# Tuning an antibody Fv against a Se/S carrier protein-like domain from Vagococcus

The target is a putative Se/S carrier protein-like domain-containing protein from Vagococcus.

Target sequence: MNEYYLLSFDSTHQAIKSETLLKGTDYTFRLIPTPGEITAGCGLTLKTEQDVHAIVDFLKERSITWHGLYQVISESGTKVYQEIK

Starting design, an antibody Fv with VH and VL each numbered sequentially from its first residue: VH: EVQLVESGPALVKPTQTLTLTCSFSGFSFSGSVVIISWIRQPPGKALEWLALILNYYDFDYITYSSSLKTRLTISKDTSKSQVVLTMTNMDPVDTATYYCARDILDPEIGVGGFDLWGRGTLVTVSS VL: QPVLTQPPSASGTPGQRVTISCSGSSSNTLSYGVSWYQQVPGTAPKLLIYGSSIRPSGVPDRFSGSKSATSASLAISGLQSEDEADYYCAALDSILADVTVFGGGTKLTVL

Predicted structure:
């Protein structure tokens, strides 16, 4: 099964700051256009295939705010988006 | 020298479509993250934000004022360093000075503000 | 759409300190910072403050900003005649994010 995580943001400015901070680390991620299937405040969403909780903890320590956190599971060509608390 | 300049008609009749162009120099879409907004101001009244276009490397993101979204279209021409706003079904209440502005987009701070404005262009809608 | 409320006018004499308030309609209205703009009549707005308290390069340090949960304030110390202008606050809409909302503006008169 293909599995990855999405972190949506409330503003473009917070998404860009997060990218800048994460580029200084060994974490793997990219910013993508926000999928229509999730809720967000802006058009930029962080995608990662690694353990997202490490990334979330890193960003939280640096006062980043976000909108939502999602796990995406793709099976038989169908994507399921599950919000994580 | 970094600059924004608005251009378009000074006079529009009711029901016509307005097209405004924001031309910028001293920076470009190429190789950068850029946000351009349109903002208007009726004579003697407050500023009103209309729309933005975000240029993010491989894709664009666009947002409109919720009250005006059915009448607005924003686009860009990367080769000309231009952003274009189209507003349909103009009415006398749309008489205003129209500005384009660049968002500061400070990656260290994570908050924004319009740090560069064009001089504005007055559009009068009159029967 | 959220509302940013400013007093319609303010006044002071040269050398005094003047504050201009900006009040949000809810506790979340100012969550992503406040920006302040000076507009001399007949000209485009000029950014004075962003991120609630940050001055961009070229803005005199007699301009300062602060914020609480629902209110922001622009302070102008050592008031000068050229400070006579309209002042606007702005913030992101906390619900529609990336949408900017402006306050109604404050006309500052220097007596």

Structures and binding effects alike are computed predictions here; nothing has been measured.

## CDR-H3 and CDR-L3 at the edge of the helix

It is VH D103K/P107Q that is being evaluated, and the resulting binder is predicted to be looser than the running best, which for now is the starting design. Both positions are in CDR-H3. Asp103 hydrogen-bonds to the target's His13 and rests against it; Lys103 keeps the bond but loses the close packing. Pro107 only grazes target residues Ile16, Lys17 and Thr20, and Gln107 reaches just Thr20. Further off, the backbone hydrogen bond from VH Gly110 to the target's Gln14 disappears, as does the one from VL Tyr32 to Asp10. Swapping a negative charge for a positive one beside a histidine may be part of the problem, but the two substitutions can't be separated. The running best stays as it was.

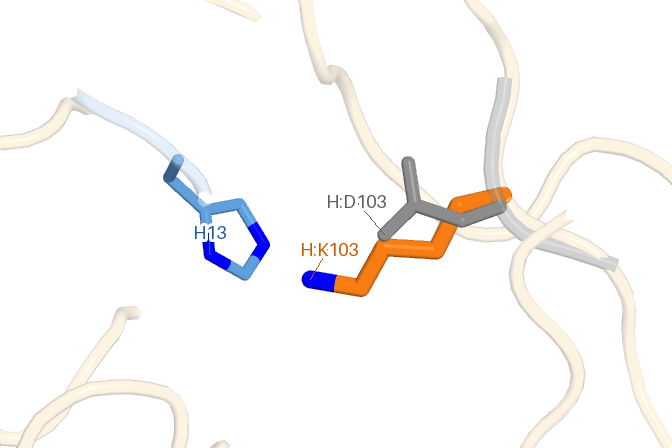
VH D103K in close-up near the target's His13 (blue), with the old side chain in gray and the new one in orange. Dashes in these pictures mark polar contacts in a single prediction; the description keeps to bonds found in a majority of the models.

Our model estimates that VL A97P boosts binding. This CDR-L3 residue sits against Gly41 in a target loop, and it does so both before and after the change. The only listed difference is a loss: VH Tyr61 no longer contacts Cys42. The contacts therefore don't account for the gain, though proline does offer a little more nonpolar surface than alanine, which may help. The candidate becomes the running best.

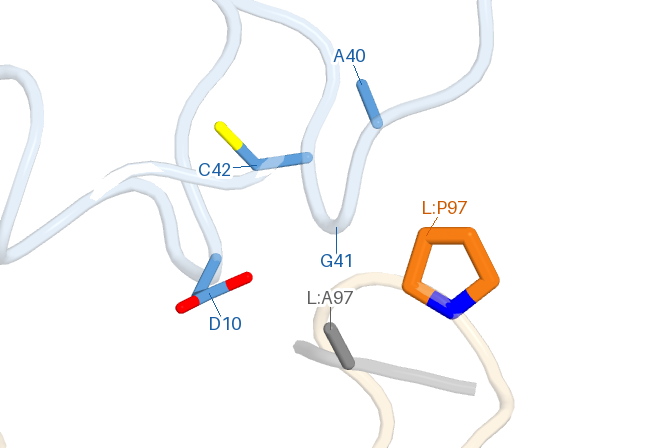
VL A97P in close-up, with target residues Asp10, Ala40, Gly41 and Cys42.

## CDR-H2 across the strands

The VH L54Y mutation severely compromises predicted affinity for the target. Leu54, in CDR-H2, nestles against the target's Thr12 and Leu44. Tyr54 holds both contacts and even adds a hydrogen bond to Thr12, so locally it looks like an upgrade. The cost shows up next door, where VH Phe59 loses its contacts with Ile32 and Leu44, while VH Tyr61 picks up Leu44. A plausible reading is that the bulkier side chain disturbs its neighbor's hold on the nonpolar strand surface. The substitution is dropped.

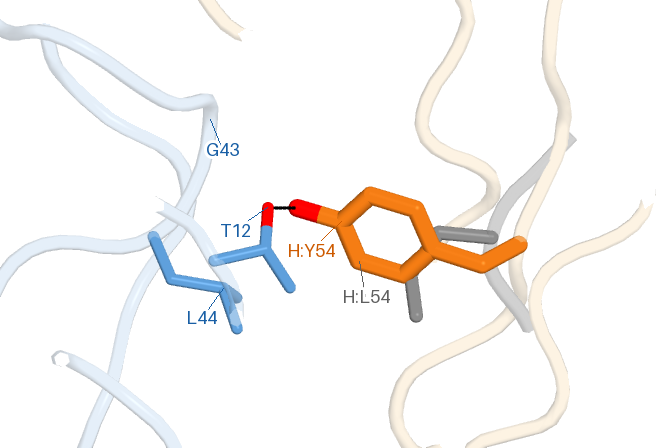
VH L54Y in close-up, with target residues Thr12, Gly43 and Leu44.

It is VH F59L that is being evaluated next, and the resulting binder is predicted to be looser than the running best. Phe59 covers three nonpolar target residues: Ile32, Pro33 and Leu44. Leu59 still meets Ile32 and Pro33 but no longer reaches Leu44. The likely reason is size, since leucine is nonpolar too but has less surface to offer than a phenyl ring. Phe59 stays.

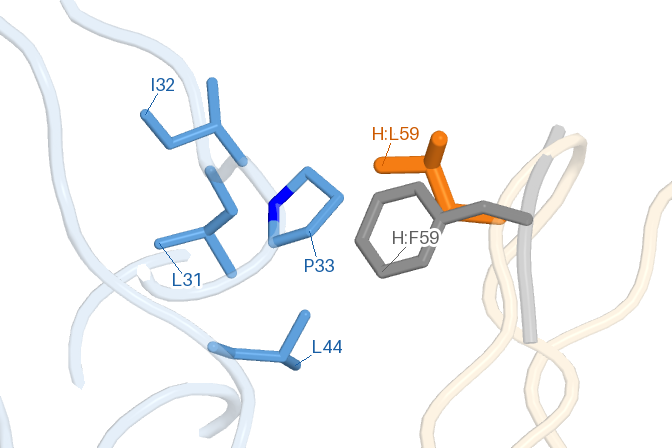
VH F59L in close-up, with target residues Leu31, Ile32, Pro33 and Leu44.

Our model estimates that VH Y56P/Y61R strongly diminishes binding. Before the change, Tyr56 lies against the target's Ile16, Glu19, Leu31 and Leu44 and hydrogen-bonds to Glu19, while Tyr61 rests on Gly43. Afterward the placement of both new residues is too uncertain to read any contacts from. Proline has neither the aromatic ring nor the hydroxyl of tyrosine, which probably hurts at position 56, but the pair can't tell us how the blame divides. The running best is unchanged.

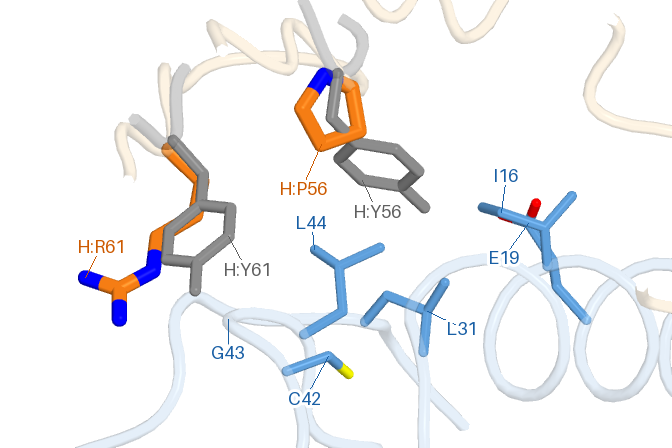
VH Y56P/Y61R in close-up, with target residues Ile16, Glu19, Leu31, Cys42, Gly43 and Leu44.

## Both chains around the helix

The VH P107Y/VL D98V double mutation severely compromises predicted affinity for the target. In the running best, VH Pro107 touches the target's Thr20. VL Asp98, in CDR-L3, does much more: it hydrogen-bonds to both the side chain and the backbone of Thr12, shares a backbone-to-backbone bond with Gly41, and sits against Cys42. Neither replacement is placed reliably in the new model. Valine's side chain cannot hydrogen-bond, so losing the links to Thr12 is a reasonable suspect, though Tyr107 may contribute as well. Neither substitution is kept.

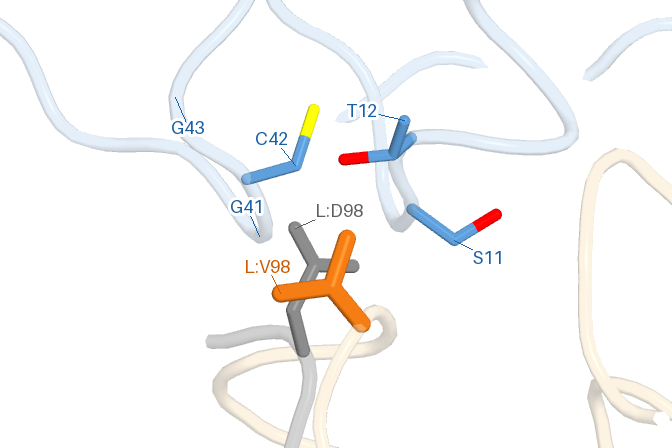
VL D98V in close-up, with target residues Ser11, Thr12, Gly41, Cys42 and Gly43.

It is VH I35V/Y56R that is being evaluated now, and the resulting binder is predicted to be far looser than the running best. Ile35, in CDR-H1, only skims the target's Thr12 and His13, and Val35 has no lasting contact at all. Arg56 trades Tyr56's hydrogen bond to Glu19 for a salt bridge, but it touches Leu31 alone among the nonpolar neighbors, giving up Ile16 and Leu44, and it brings its positive charge close to Lys23. The salt bridge apparently doesn't repay those costs, with the caveat that I35V came along too. The candidate is set aside.

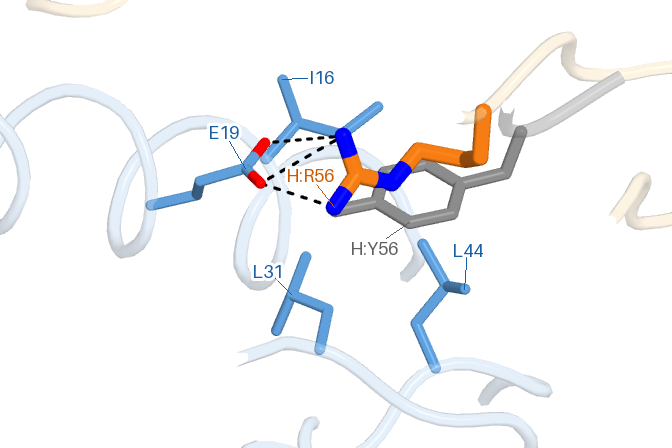
VH Y56R in close-up, with target residues Ile16, Glu19, Leu31 and Leu44.

Our model estimates that VH Y56F diminishes binding. This is a cleaner test of the same position, because phenylalanine is essentially tyrosine without its hydroxyl. Phe56 still lies against the target's Glu19, Leu31 and Leu44, but the hydrogen bond to Glu19 is gone, and so is the contact with Ile16. The inference is that a side chain here should offer Glu19 a polar partner as well as bulk. Tyr56 remains.

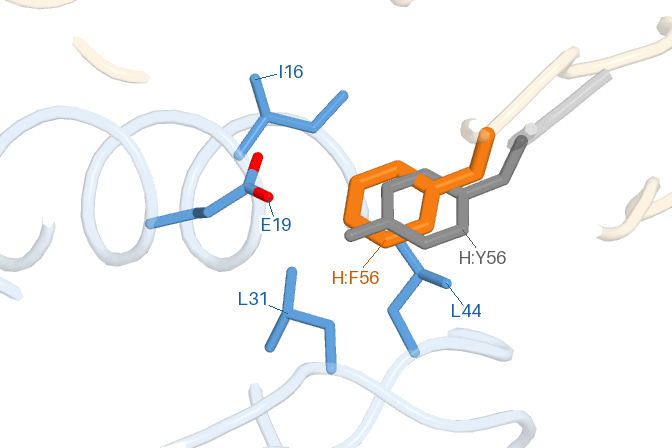
VH Y56F in close-up, with target residues Ile16, Glu19, Leu31 and Leu44.

## CDR-H3 and CDR-L1 along the helix

The VH L105S/G110S mutation severely compromises predicted affinity for the target. Leu105 sits against the target's His13 and Ile16, and Gly110 makes a backbone hydrogen bond to Gln14. With both serines in, neither residue can be placed with confidence. Serine is small and polar, a poor substitute for leucine beside Ile16, but this pair doesn't show which change matters more. The running best carries on.

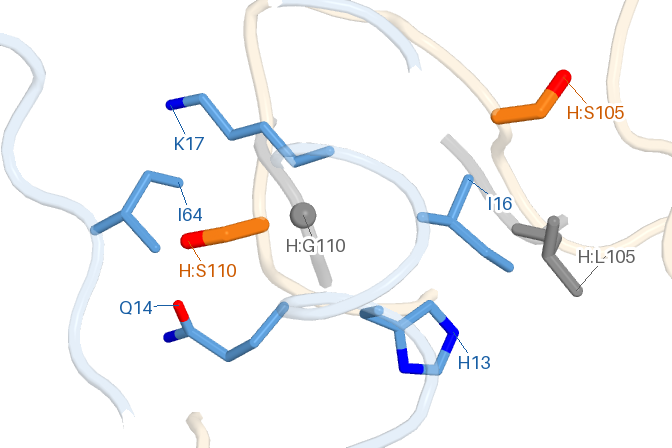
VH L105S/G110S in close-up, with target residues His13, Gln14, Ile16, Lys17 and Ile64.

It is VH P107T/VL Y32H that is being evaluated, and the resulting binder is predicted to be tighter than the running best. Thr107 contacts the target's Ile16 where Pro107 met Thr20. In CDR-L1, Tyr32 hydrogen-bonds to Asp10 and Thr65 and lies against Asp10 and Gln14; His32 keeps only the contact with Asp10. Elsewhere, VH Ile109 gains a backbone hydrogen bond to Lys17 and VL Asp98 touches Ser11, while VH Tyr56 loses Ile16. Histidine can carry a positive charge, which may suit acidic Asp10, but the gain belongs to the pair. Both substitutions go forward.

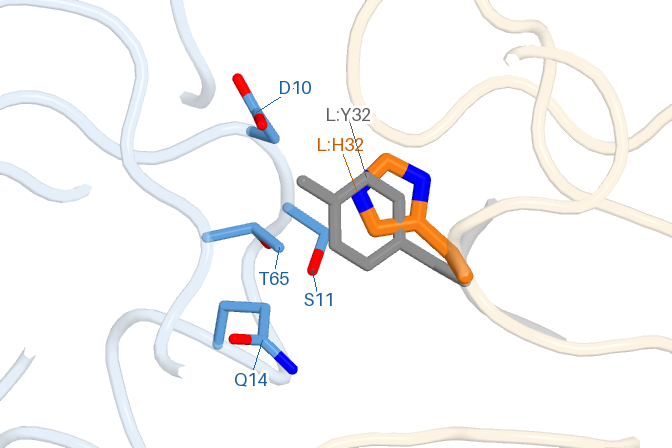
VL Y32H in close-up, with target residues Asp10, Ser11, Gln14 and Thr65.

## CDR-H2 and CDR-L3 at the glycine loop

Our model estimates that VH Y61F does not noticeably change binding. Tyr61 rests on the target's Gly43 and its side chain hydrogen-bonds to that residue's backbone. Phe61 loses the bond and keeps the packing, which suggests that the ring matters more here than the hydroxyl. With no clear gain, Tyr61 stays.

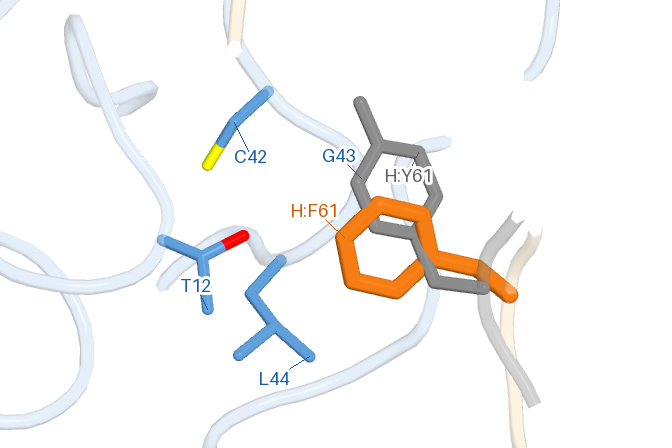
VH Y61F in close-up, with target residues Thr12, Cys42, Gly43 and Leu44.

The VL P97Y mutation spares predicted affinity for the target, leaving it about the same. Pro97 covers Gly41 and Cys42. Tyr97 covers those plus Ala40, and its side chain hydrogen-bonds to the backbone of Gly41. In exchange, three VH contacts vanish: Leu54 with Thr12, Tyr56 with Leu44, and Thr107 with Ile16. Local gains and distant losses may simply cancel. Pro97 is retained.

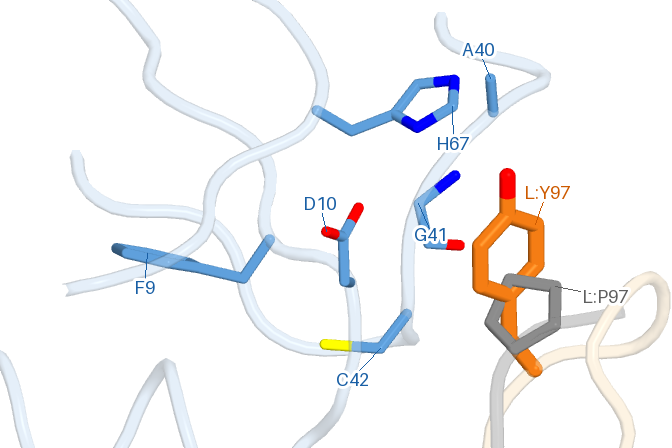
VL P97Y in close-up, with target residues Phe9, Asp10, Ala40, Gly41, Cys42 and His67.

## CDR-H3 and CDR-H2 facing the helix

It is VH G110S on its own that is being evaluated, and the resulting binder is predicted to be far looser than the running best. Ser110 still hydrogen-bonds to the target's Gln14 and adds contacts with Gln14 and Lys17. VH Val33 gains Ile16, and the backbone bond to Lys17 passes from Ile109 to Glu108, while Thr107 loses Ile16. That tally doesn't explain so large a drop. Perhaps there is little room for any side chain where glycine has none. Gly110 is kept.

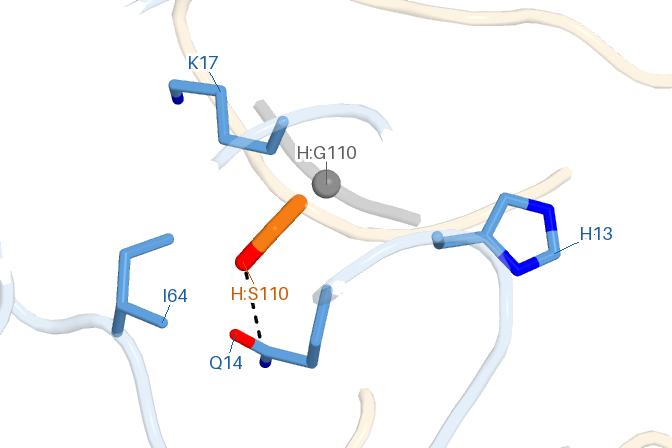
VH G110S in close-up, with target residues His13, Gln14, Lys17 and Ile64.

Our model estimates that VH Y56H/I109Y boosts binding. His56 keeps the hydrogen bond to the target's Glu19 and the contacts with Glu19 and Leu31, giving up Leu44. Tyr109 loses Ile109's backbone bond to Lys17 and only brushes Gln14 and Lys17. Around them, VH Val33 reaches Ile16, Phe59 adds Leu31, and Thr107 moves from Ile16 to Thr20, while VH Leu54 loses Thr12 and VL Asp98 loses Ser11. Keeping a polar partner for Glu19 fits the earlier result with phenylalanine, but the two substitutions share the credit. This candidate becomes the running best.

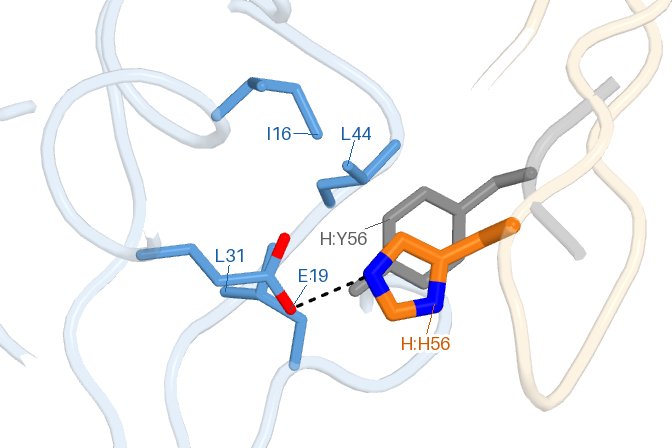
VH Y56H in close-up, with target residues Ile16, Glu19, Leu31 and Leu44.

The VH T107V/E108G mutation spares predicted affinity for the target, which stays about the same. Thr107 contacts the target's Thr20; Val107 lightly meets Ile16, Lys17 and Thr20. Residue 108 bonds to Lys17 through its backbone, and Gly108 does the same, so losing the glutamate side chain plausibly costs little. The running best stands.

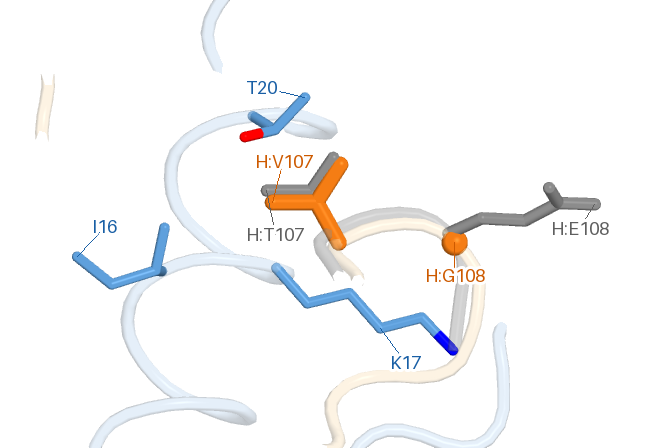
VH T107V/E108G in close-up, with target residues Ile16, Lys17 and Thr20.

## The whole complex

The overall best is therefore the candidate that introduced VH Y56H/I109Y, which also carries VH P107T, VL Y32H and VL A97P. It is predicted to bind far more tightly than the starting design.

Final design: VH: EVQLVESGPALVKPTQTLTLTCSFSGFSFSGSVVIISWIRQPPGKALEWLALILNHYDFDYITYSSSLKTRLTISKDTSKSQVVLTMTNMDPVDTATYYCARDILDTEYGVGGFDLWGRGTLVTVSS VL: QPVLTQPPSASGTPGQRVTISCSGSSSNTLSHGVSWYQQVPGTAPKLLIYGSSIRPSGVPDRFSGSKSATSASLAISGLQSEDEADYYCAALDSILPDVTVFGGGTKLTVL

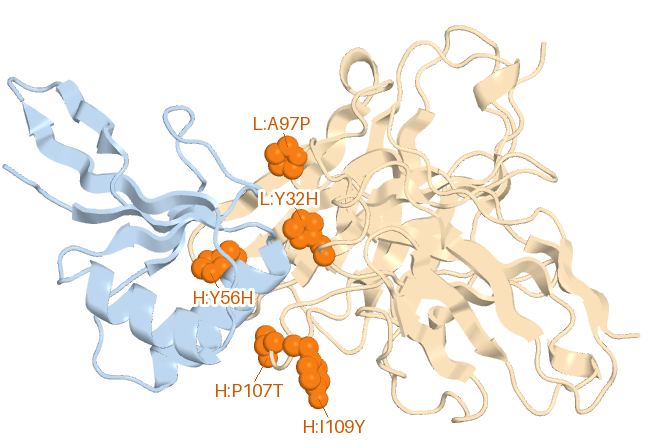
The whole final complex, with the target in pale blue, the binder in pale orange and the side chains that differ from the start as orange spheres.

## What this target wants from a binder

The predictions favor a nonpolar CDR-H2 over the target's strands. VH 59 wants a full aromatic ring against Leu31, Ile32, Pro33 and Leu44, and VH 54 wants leucine rather than tyrosine. VH 56 should hydrogen-bond to Glu19 while touching Leu31: tyrosine and histidine both do this, phenylalanine falls short, and arginine and proline appear only in losing pairs. VH 61 accepts tyrosine or phenylalanine over Gly43.

In CDR-H3, keep Gly110, where serine alone is costly. Asp103 by His13 and Leu105 by His13 and Ile16 look worth keeping, though each was tested only alongside another change. Position 107 is more forgiving, since threonine and valine both appear in candidates that hold up, and position 108 seems to contribute mainly through its backbone.

On the VL, position 97 favors proline or tyrosine over alanine against Gly41. Asp98 probably earns its place through hydrogen bonds around Thr12, and His32 beside Asp10 is promising but not tested alone.

The broader caution is to avoid judging a substitution by its own new contacts. Tyr54 and Ser110 both gain some, and both are predicted to weaken binding badly.